Scientist: The target is a universal stress protein from Halorubellus: MTLLVPYDGSALSKTALSRAQTFAEFTDEDLLALVVIPDEPGYAHRHDWLDPADTFDVGVVERKLTQEIRDVAPDAEVRAEFVENTEPTADTTMIVVRTIKEVAAELAVSVVFVGSQNAGKVTRPLASIGGTVADDARYDVHIVRHPDPEFADE

The starting minibinder is: MTLEERIIELREMYLAAMDLKGQYRRESGGDPEGIREIQRLKPAIKAAYREVRAEREEEERRAA

The two are predicted to dock like this:
């Protein structure tokens, strides 16, 4: 089975990733860090993935976040999902959370390690849209509410 | 309780234990003796988990 860590560069997501690596060593499960990159420069700036003067480039963001993941959890596999925000009624955060849930349902995920900023959204079942039973995903969620001290100065 | 159920329970206990030291410090001021007892929990859970997993693997070999 696979452990899933949504990573957004925050101290909470770095803490979640570090804990997931410790848990993977204990259970011998695969560790996957998931980076969801919307095609929206405002989202990248709000998450401090870019300096304010930088032009938005999905490849630059992916490489930066991948390196950060490698610095925290060298053995983690990294998956980047590039998503278009083409839905007229959904904000970008909702699309990011949906992507996380879809990846968790696609894989045999046993535990999702998340920071508290997204915790309530990831744990809620997806509404039954289009007749799909994706809301019956059978994974646990480990919620990180406090950054470990080593990441709080980042 | 089956071996499978015990494995699930021990995994959940380990997840809960991962936060316990930080929570104890925040709520109680982090008495050093209490911290040492908490630090022993994860290794103890890990040892029990490995024993139950080894027992399950042996049962699977015998049933094959």
């Amino acid at each position: 089975m696979t452990l899933l860590v949504p990573y957004d560069g925050s101290a909470l997501s770095k803490t979640a990733l570090s804990r997931a690596q410790t848990f993977a060593e204990f259970t011998d499960e695969d560790l996957l860090a998931l980076v969801v990159i919307p095609d929206e420069p405002g989202y990248a700036h709000r998450h401090d993935w870019l300096d304010p003067a930088d032009t938005f480039d999905v490849g630059v963001v992916e490489r930066k976040l991948t390196q950060e993941i490698r610095d925290v959890a060298p053995d983690a596999e990294v998956r980047a999902e590039f998503v278009e925000n083409t839905e007229p009624t959904a904000d970008t955060t909702m699309i990011v959370v949906r992507t996380i849930k879809e990846v968790a349902a696609e894989l045999a995920v046993s535990v999702v390690f998340v920071g508290s900023q997204n915790a309530g959204k990831v744990t809620r079942p997806l509404a039954s849209i289009g007749g799909t039973v994706a809301d019956d995903a059978r994974y646990d969620v480990h919620i990180v509410r406090h950054p470990d001290p080593e990441f709080a100065d980042e | 309780m089956t071996l499978e159920e015990r494995i699930i329970e021990l995994r959940e206990m380990y997840l809960a234990a991962m936060d316990l030291k930080g929570q104890y410090r925040r709520e109680s001021g982090g008495d050093p003796e209490g911290i040492r007892e908490i630090q022993r929990l994860k290794p103890a859970i890990k040892a029990a988990y490995r024993e139950v997993r080894a027992e399950r693997e042996e049962e699977e070999r015998r049933a094959a």

Colleague: Every structure and binding outcome here is a prediction, with no affinity measurement behind it.

Scientist: The first trial is Y14F, in the binder's first helix, where Tyr14 rests against the target's Phe23 and Phe26. What happens?

Colleague: The variant is superior by the score and becomes the current lead. Phe14 keeps those contacts and adds the target's Thr22. Elsewhere, binder Asp19 gains a hydrogen bond to target His142, and binder Arg25 reaches target Pro149 and Glu150. Dropping the hydroxyl probably lets the ring settle better into this hydrophobic patch.

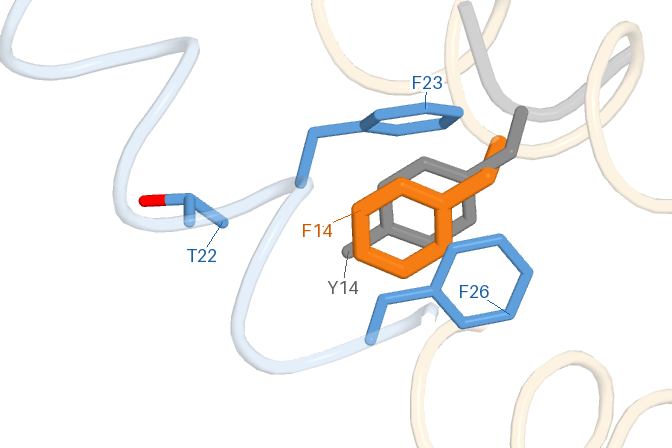
Y14F beside target Thr22, Phe23 and Phe26, with the old side chain gray, the new one orange and target residues blue. Dashes in these pictures mark polar contacts in a single prediction; the text follows the consensus of the predictions, so the two can differ.

Scientist: What about L20E? Binder Leu20, on the same helix, has no lasting contact with the target.

Colleague: By the model, it is far less likely to bind, and no reliable binding arrangement emerges. The contacts don't explain this, though extra negative charge may suit this acidic target poorly.

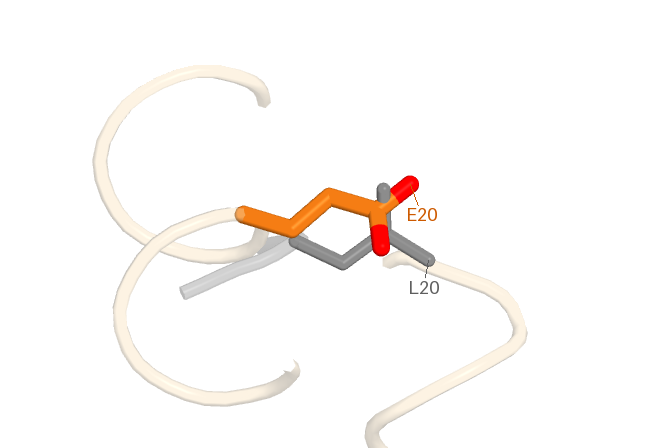
L20E, with no target residue near enough to draw.

Scientist: Next come R25M and Y49F together. Binder Arg25 forms salt bridges with target Asp148 and Glu150 and lies against Pro149, while Tyr49, on the binder's second helix, touches target Phe26 and Thr27.

Colleague: The pair is far inferior by the score, with no dependable pose. Methionine cannot pair with carboxylates, and phenylalanine lacks tyrosine's hydroxyl. Either loss could matter, and this trial cannot separate them.

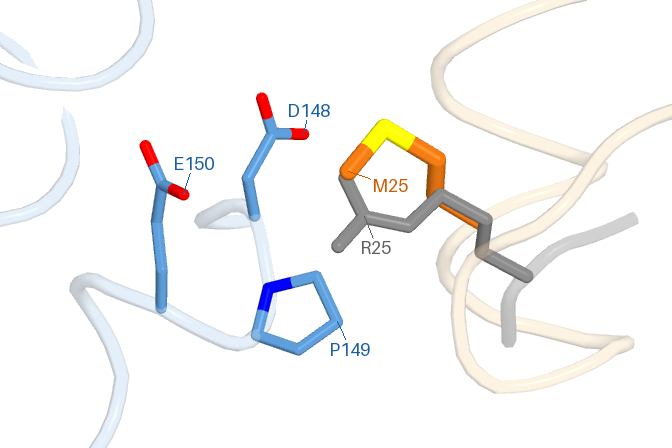
R25M near target Asp148, Pro149 and Glu150.

Scientist: And R11I? Binder Arg11 leans on the target's Phe23, forms a salt bridge with its Glu29 and hydrogen-bonds to its Ser110.

Colleague: Binding becomes much less likely, and the model cannot place the binder with confidence. Isoleucine offers a hydrophobic surface, but it presumably cannot replace arginine's long reach and charged, hydrogen-bonding tip.

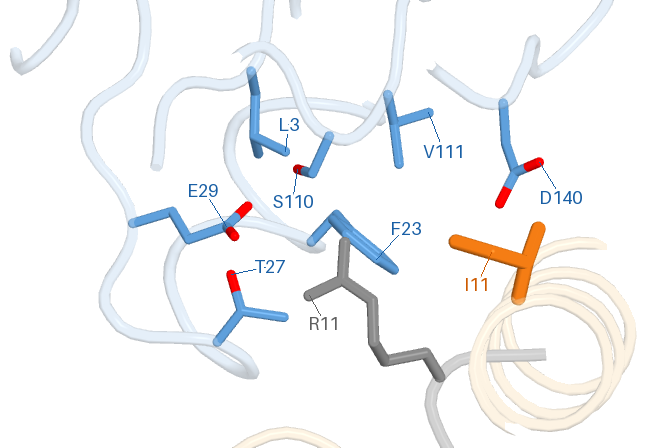
R11I among target residues including Phe23, Glu29 and Ser110.

Scientist: Suppose that same arginine changes through R11E, alongside D19E. Binder Asp19 pairs with target Arg19 and hydrogen-bonds to target His142.

Colleague: That design falls far below the current lead by the score, and its pose is uncertain. Glu11 would put a negative charge near target Glu29, while the longer Glu19 might misalign its polar contacts. Repulsion is plausible, but neither substitution is isolated.

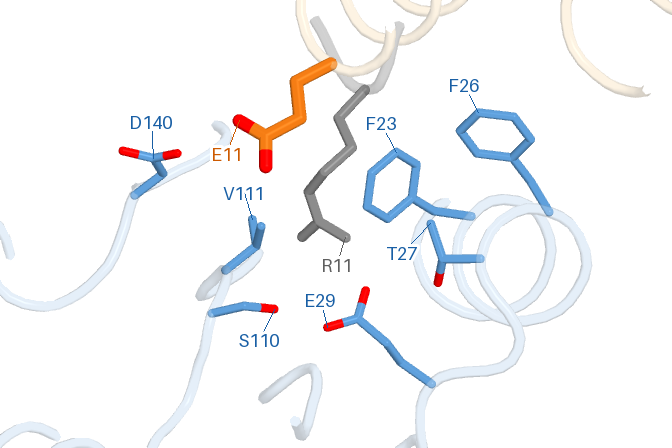
R11E laid onto the earlier design's pose, near target Phe23, Glu29 and Ser110.

Scientist: How does Y49D fare, replacing the binder ring that lies on target Phe26 and Thr27?

Colleague: The model finds it far less likely to bind and settles on no convincing complex. Aspartate is short and charged, so it probably leaves Phe26 poorly covered and is costly to bury there.

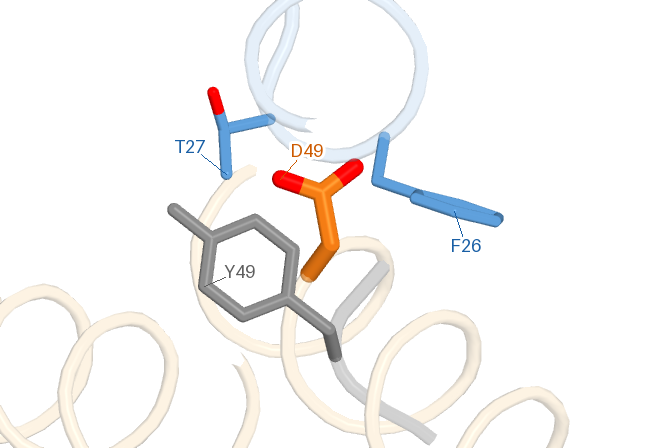
Y49D beside target Phe26 and Thr27.

Scientist: Binder Lys46, a turn earlier in the second helix, also touches target Phe26. What does K46Y do?

Colleague: It is greatly inferior by the score, without a trustworthy pose. Lysine can lay its flexible carbon chain along a ring while keeping its charge in water. A bulky tyrosine may not fit that space, and the lost charge could matter too.

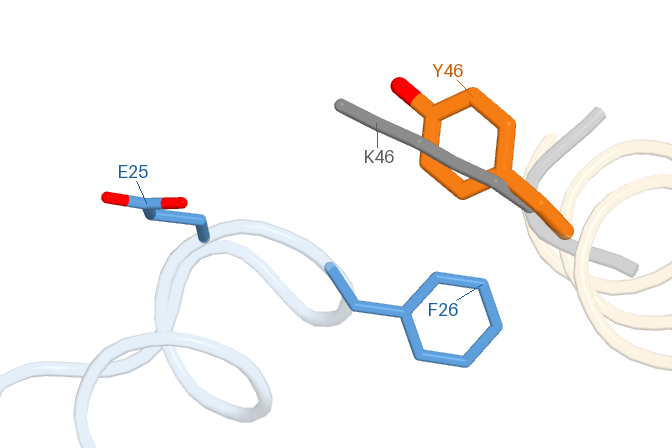
K46Y near target Glu25 and Phe26.

Scientist: Now take M18Q with R53I. Binder Met18 sits against target Arg19, Thr22 and Phe23, and binder Arg53 hydrogen-bonds to the backbone of target Thr27.

Colleague: Together they make binding far less likely, by the model, and leave the binder's placement unresolved. Glutamine would bring a polar amide into a largely hydrophobic contact, and isoleucine cannot make that hydrogen bond. Their separate effects are unknown.

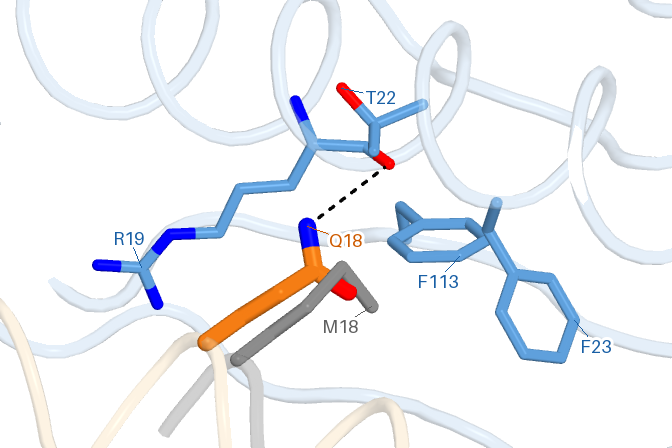
M18Q near target Arg19, Thr22, Phe23 and Phe113.

Scientist: G29P changes the loop between the binder's helices, where Gly29 makes no steady contact with the target. What is the outcome?

Colleague: This one is superior by the score, so the current lead now carries Y14F and G29P. Pro29 stays off the target too, so contacts offer no explanation. Proline may stiffen the loop and help hold the helices in position.

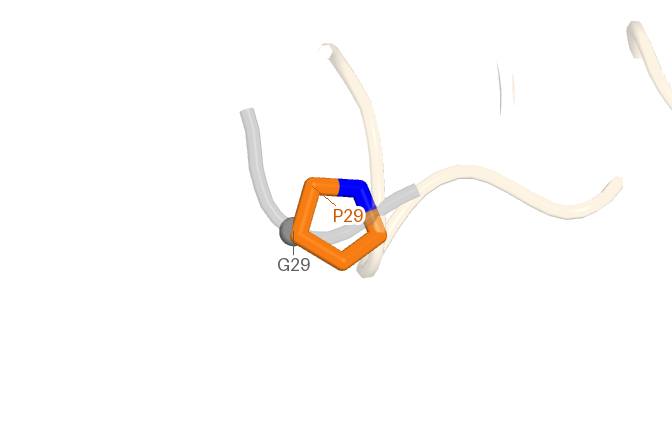
G29P, with no target residue within drawing range.

Scientist: And K42M, in the binder's second helix? Lys42 has no regular partner on the target.

Colleague: The model rates it more likely to bind, and K42M joins the current lead. Met42 finds no partner either. Any benefit is presumably indirect, perhaps through better packing within the binder.

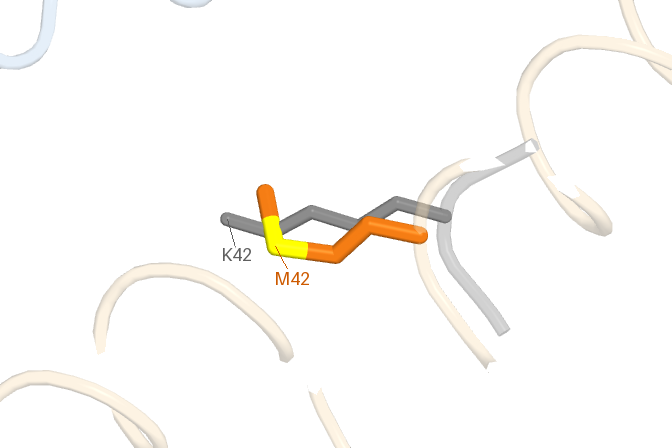
K42M, with no target residue close enough to show.

Scientist: The next trial combines R11K and I45T. Binder Arg11 still engages target Phe23, Glu29 and Ser110, and binder Ile45 touches target Phe26.

Colleague: By the score, the combination is inferior. Lys11 contacts target Phe23 and Thr27 but loses the salt bridge and hydrogen bond, while Thr45 still meets Phe26. Positive charge alone seems not to reproduce arginine's interactions, although the more polar threonine may share the blame.

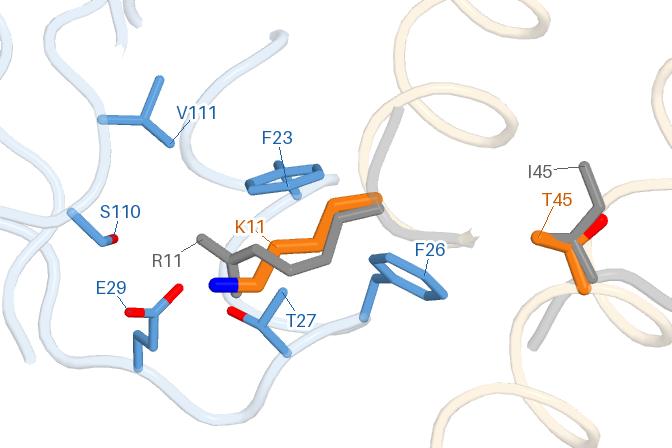
R11K and I45T near target Phe23, Phe26, Thr27, Glu29 and Ser110.

Scientist: What about L15I with K46G? Binder Leu15 nestles against target Phe23, Phe113 and His142, and binder Lys46 lies along target Phe26.

Colleague: They leave the design much less likely to bind, by the model. Ile15 loses Phe113, and Gly46 only grazes Phe26. Binder Arg11 gives up target Glu29 and Ser110 and touches Val111, while binder Ile45 leaves Phe26. Binder Pro43 now meets Phe26, and binder Tyr49 hydrogen-bonds to Glu29. The interface seems to shift, perhaps because isoleucine branches differently, glycine removes packing and weakens the helix, or both.

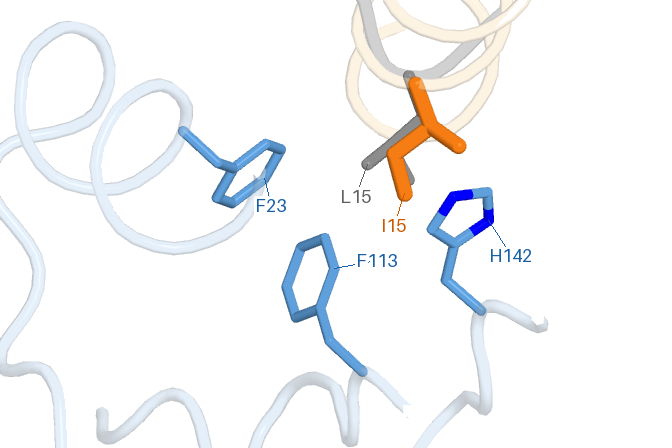
L15I beside target Phe23, Phe113 and His142.

Scientist: Does Q23R change anything? Binder Gln23, in the first helix, makes no persistent target contact.

Colleague: It is about level by the score, so the current lead stands. Arg23 makes no steady contact either, which suggests that added positive charge does little without a partner.

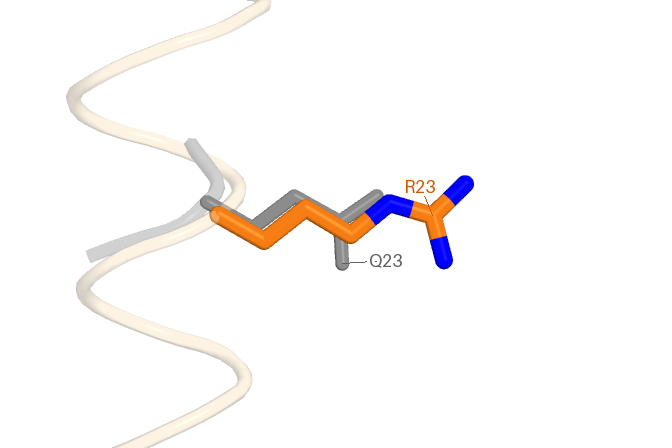
Q23R, with no target residue nearby to draw.

Scientist: Then there is M18N with R53W. In the current lead, binder Met18 touches target Thr22 and Phe23, and binder Arg53 still bonds to the backbone of target Thr27.

Colleague: That variant is far inferior by the score and has no credible pose. Both trials that put an amide at binder position 18 fare badly, which suggests a need for hydrophobic packing. Both also change Arg53, though, and tryptophan's bulk could contribute here.

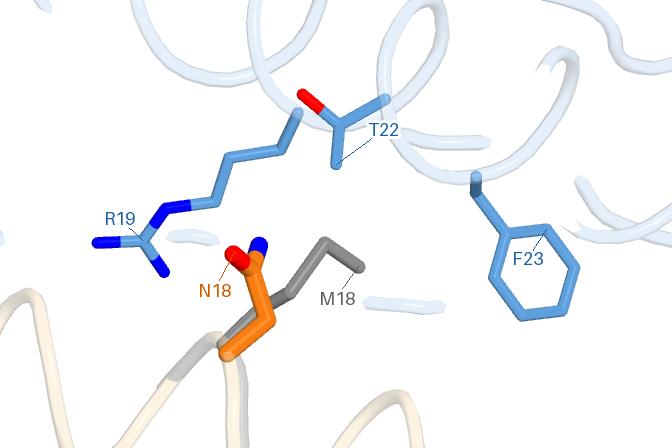
M18N laid onto the earlier design's pose, near target Arg19, Thr22 and Phe23.

Scientist: How about I45L alone, where binder Ile45 rests on target Phe26?

Colleague: The model sees it as about equally likely to bind, and the current lead keeps isoleucine. Leu45 only brushes Phe26, so close packing from this position appears dispensable.

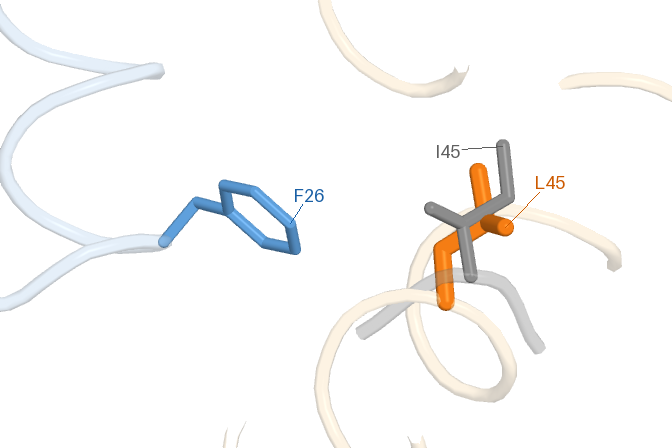
I45L beside target Phe26.

Scientist: What comes of P43A with R53M, both in the binder's second helix? Pro43 has no stable target contact, and Arg53 has its hydrogen bond to the backbone of target Thr27.

Colleague: The pair is superior by the score, and both enter the current lead. Neither Ala43 nor Met53 keeps a steady contact with the target. Alanine may regularize the helix, but neither substitution can be credited alone. The hydrogen bond is apparently expendable here, which casts more suspicion on the earlier Met18 substitutions.

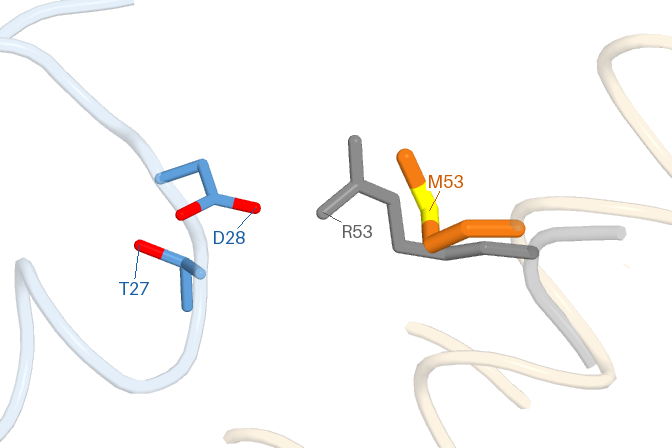
R53M near target Thr27 and Asp28.

Scientist: Which design is best overall?

Colleague: That last one, carrying Y14F, G29P, K42M, P43A and R53M. It is far superior to the start by the score, with a confidently predicted interface. Its sequence is: MTLEERIIELREMFLAAMDLKGQYRRESPGDPEGIREIQRLMAAIKAAYREVMAEREEEERRAA

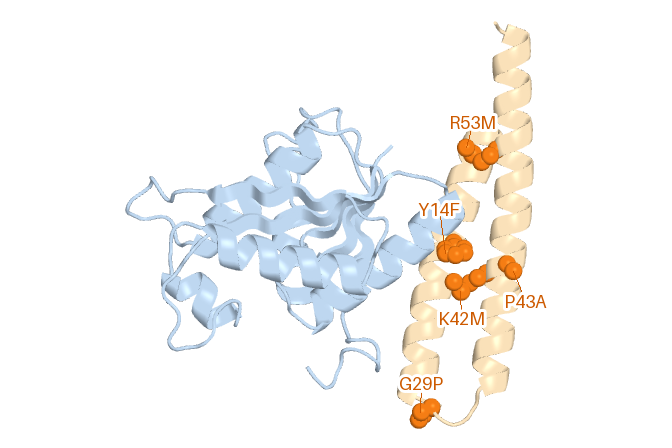
The final complex, with the target pale blue, the binder pale orange and side chains that differ from the start as orange spheres.

Scientist: So what does this target want from a binder?

Colleague: The predictions favor hydrophobic cover over the target's Phe23 and Phe26. On the binder, that means phenylalanine at 14, an aromatic ring such as Tyr49 and the flexible chain of Lys46. Leu15 and Met18 also look worth keeping, though they change only in paired substitutions.

Around that patch, the predictions favor well-placed charges: binder Arg11 with target Glu29 and Ser110, binder Asp19 with target Arg19 and His142, and binder Arg25 with target Asp148 and Glu150. The final design also pairs binder Arg50 with target Asp28, a contact no trial tests. Away from the interface, they favor Pro29, Met42 and the combination of Ala43 and Met53, possibly for supporting the binder's fold.

They disfavor replacing binder Arg11, putting an acid at 20 or 49, putting tyrosine at 46 and, less certainly, using glycine at 46 or a polar amide at 18.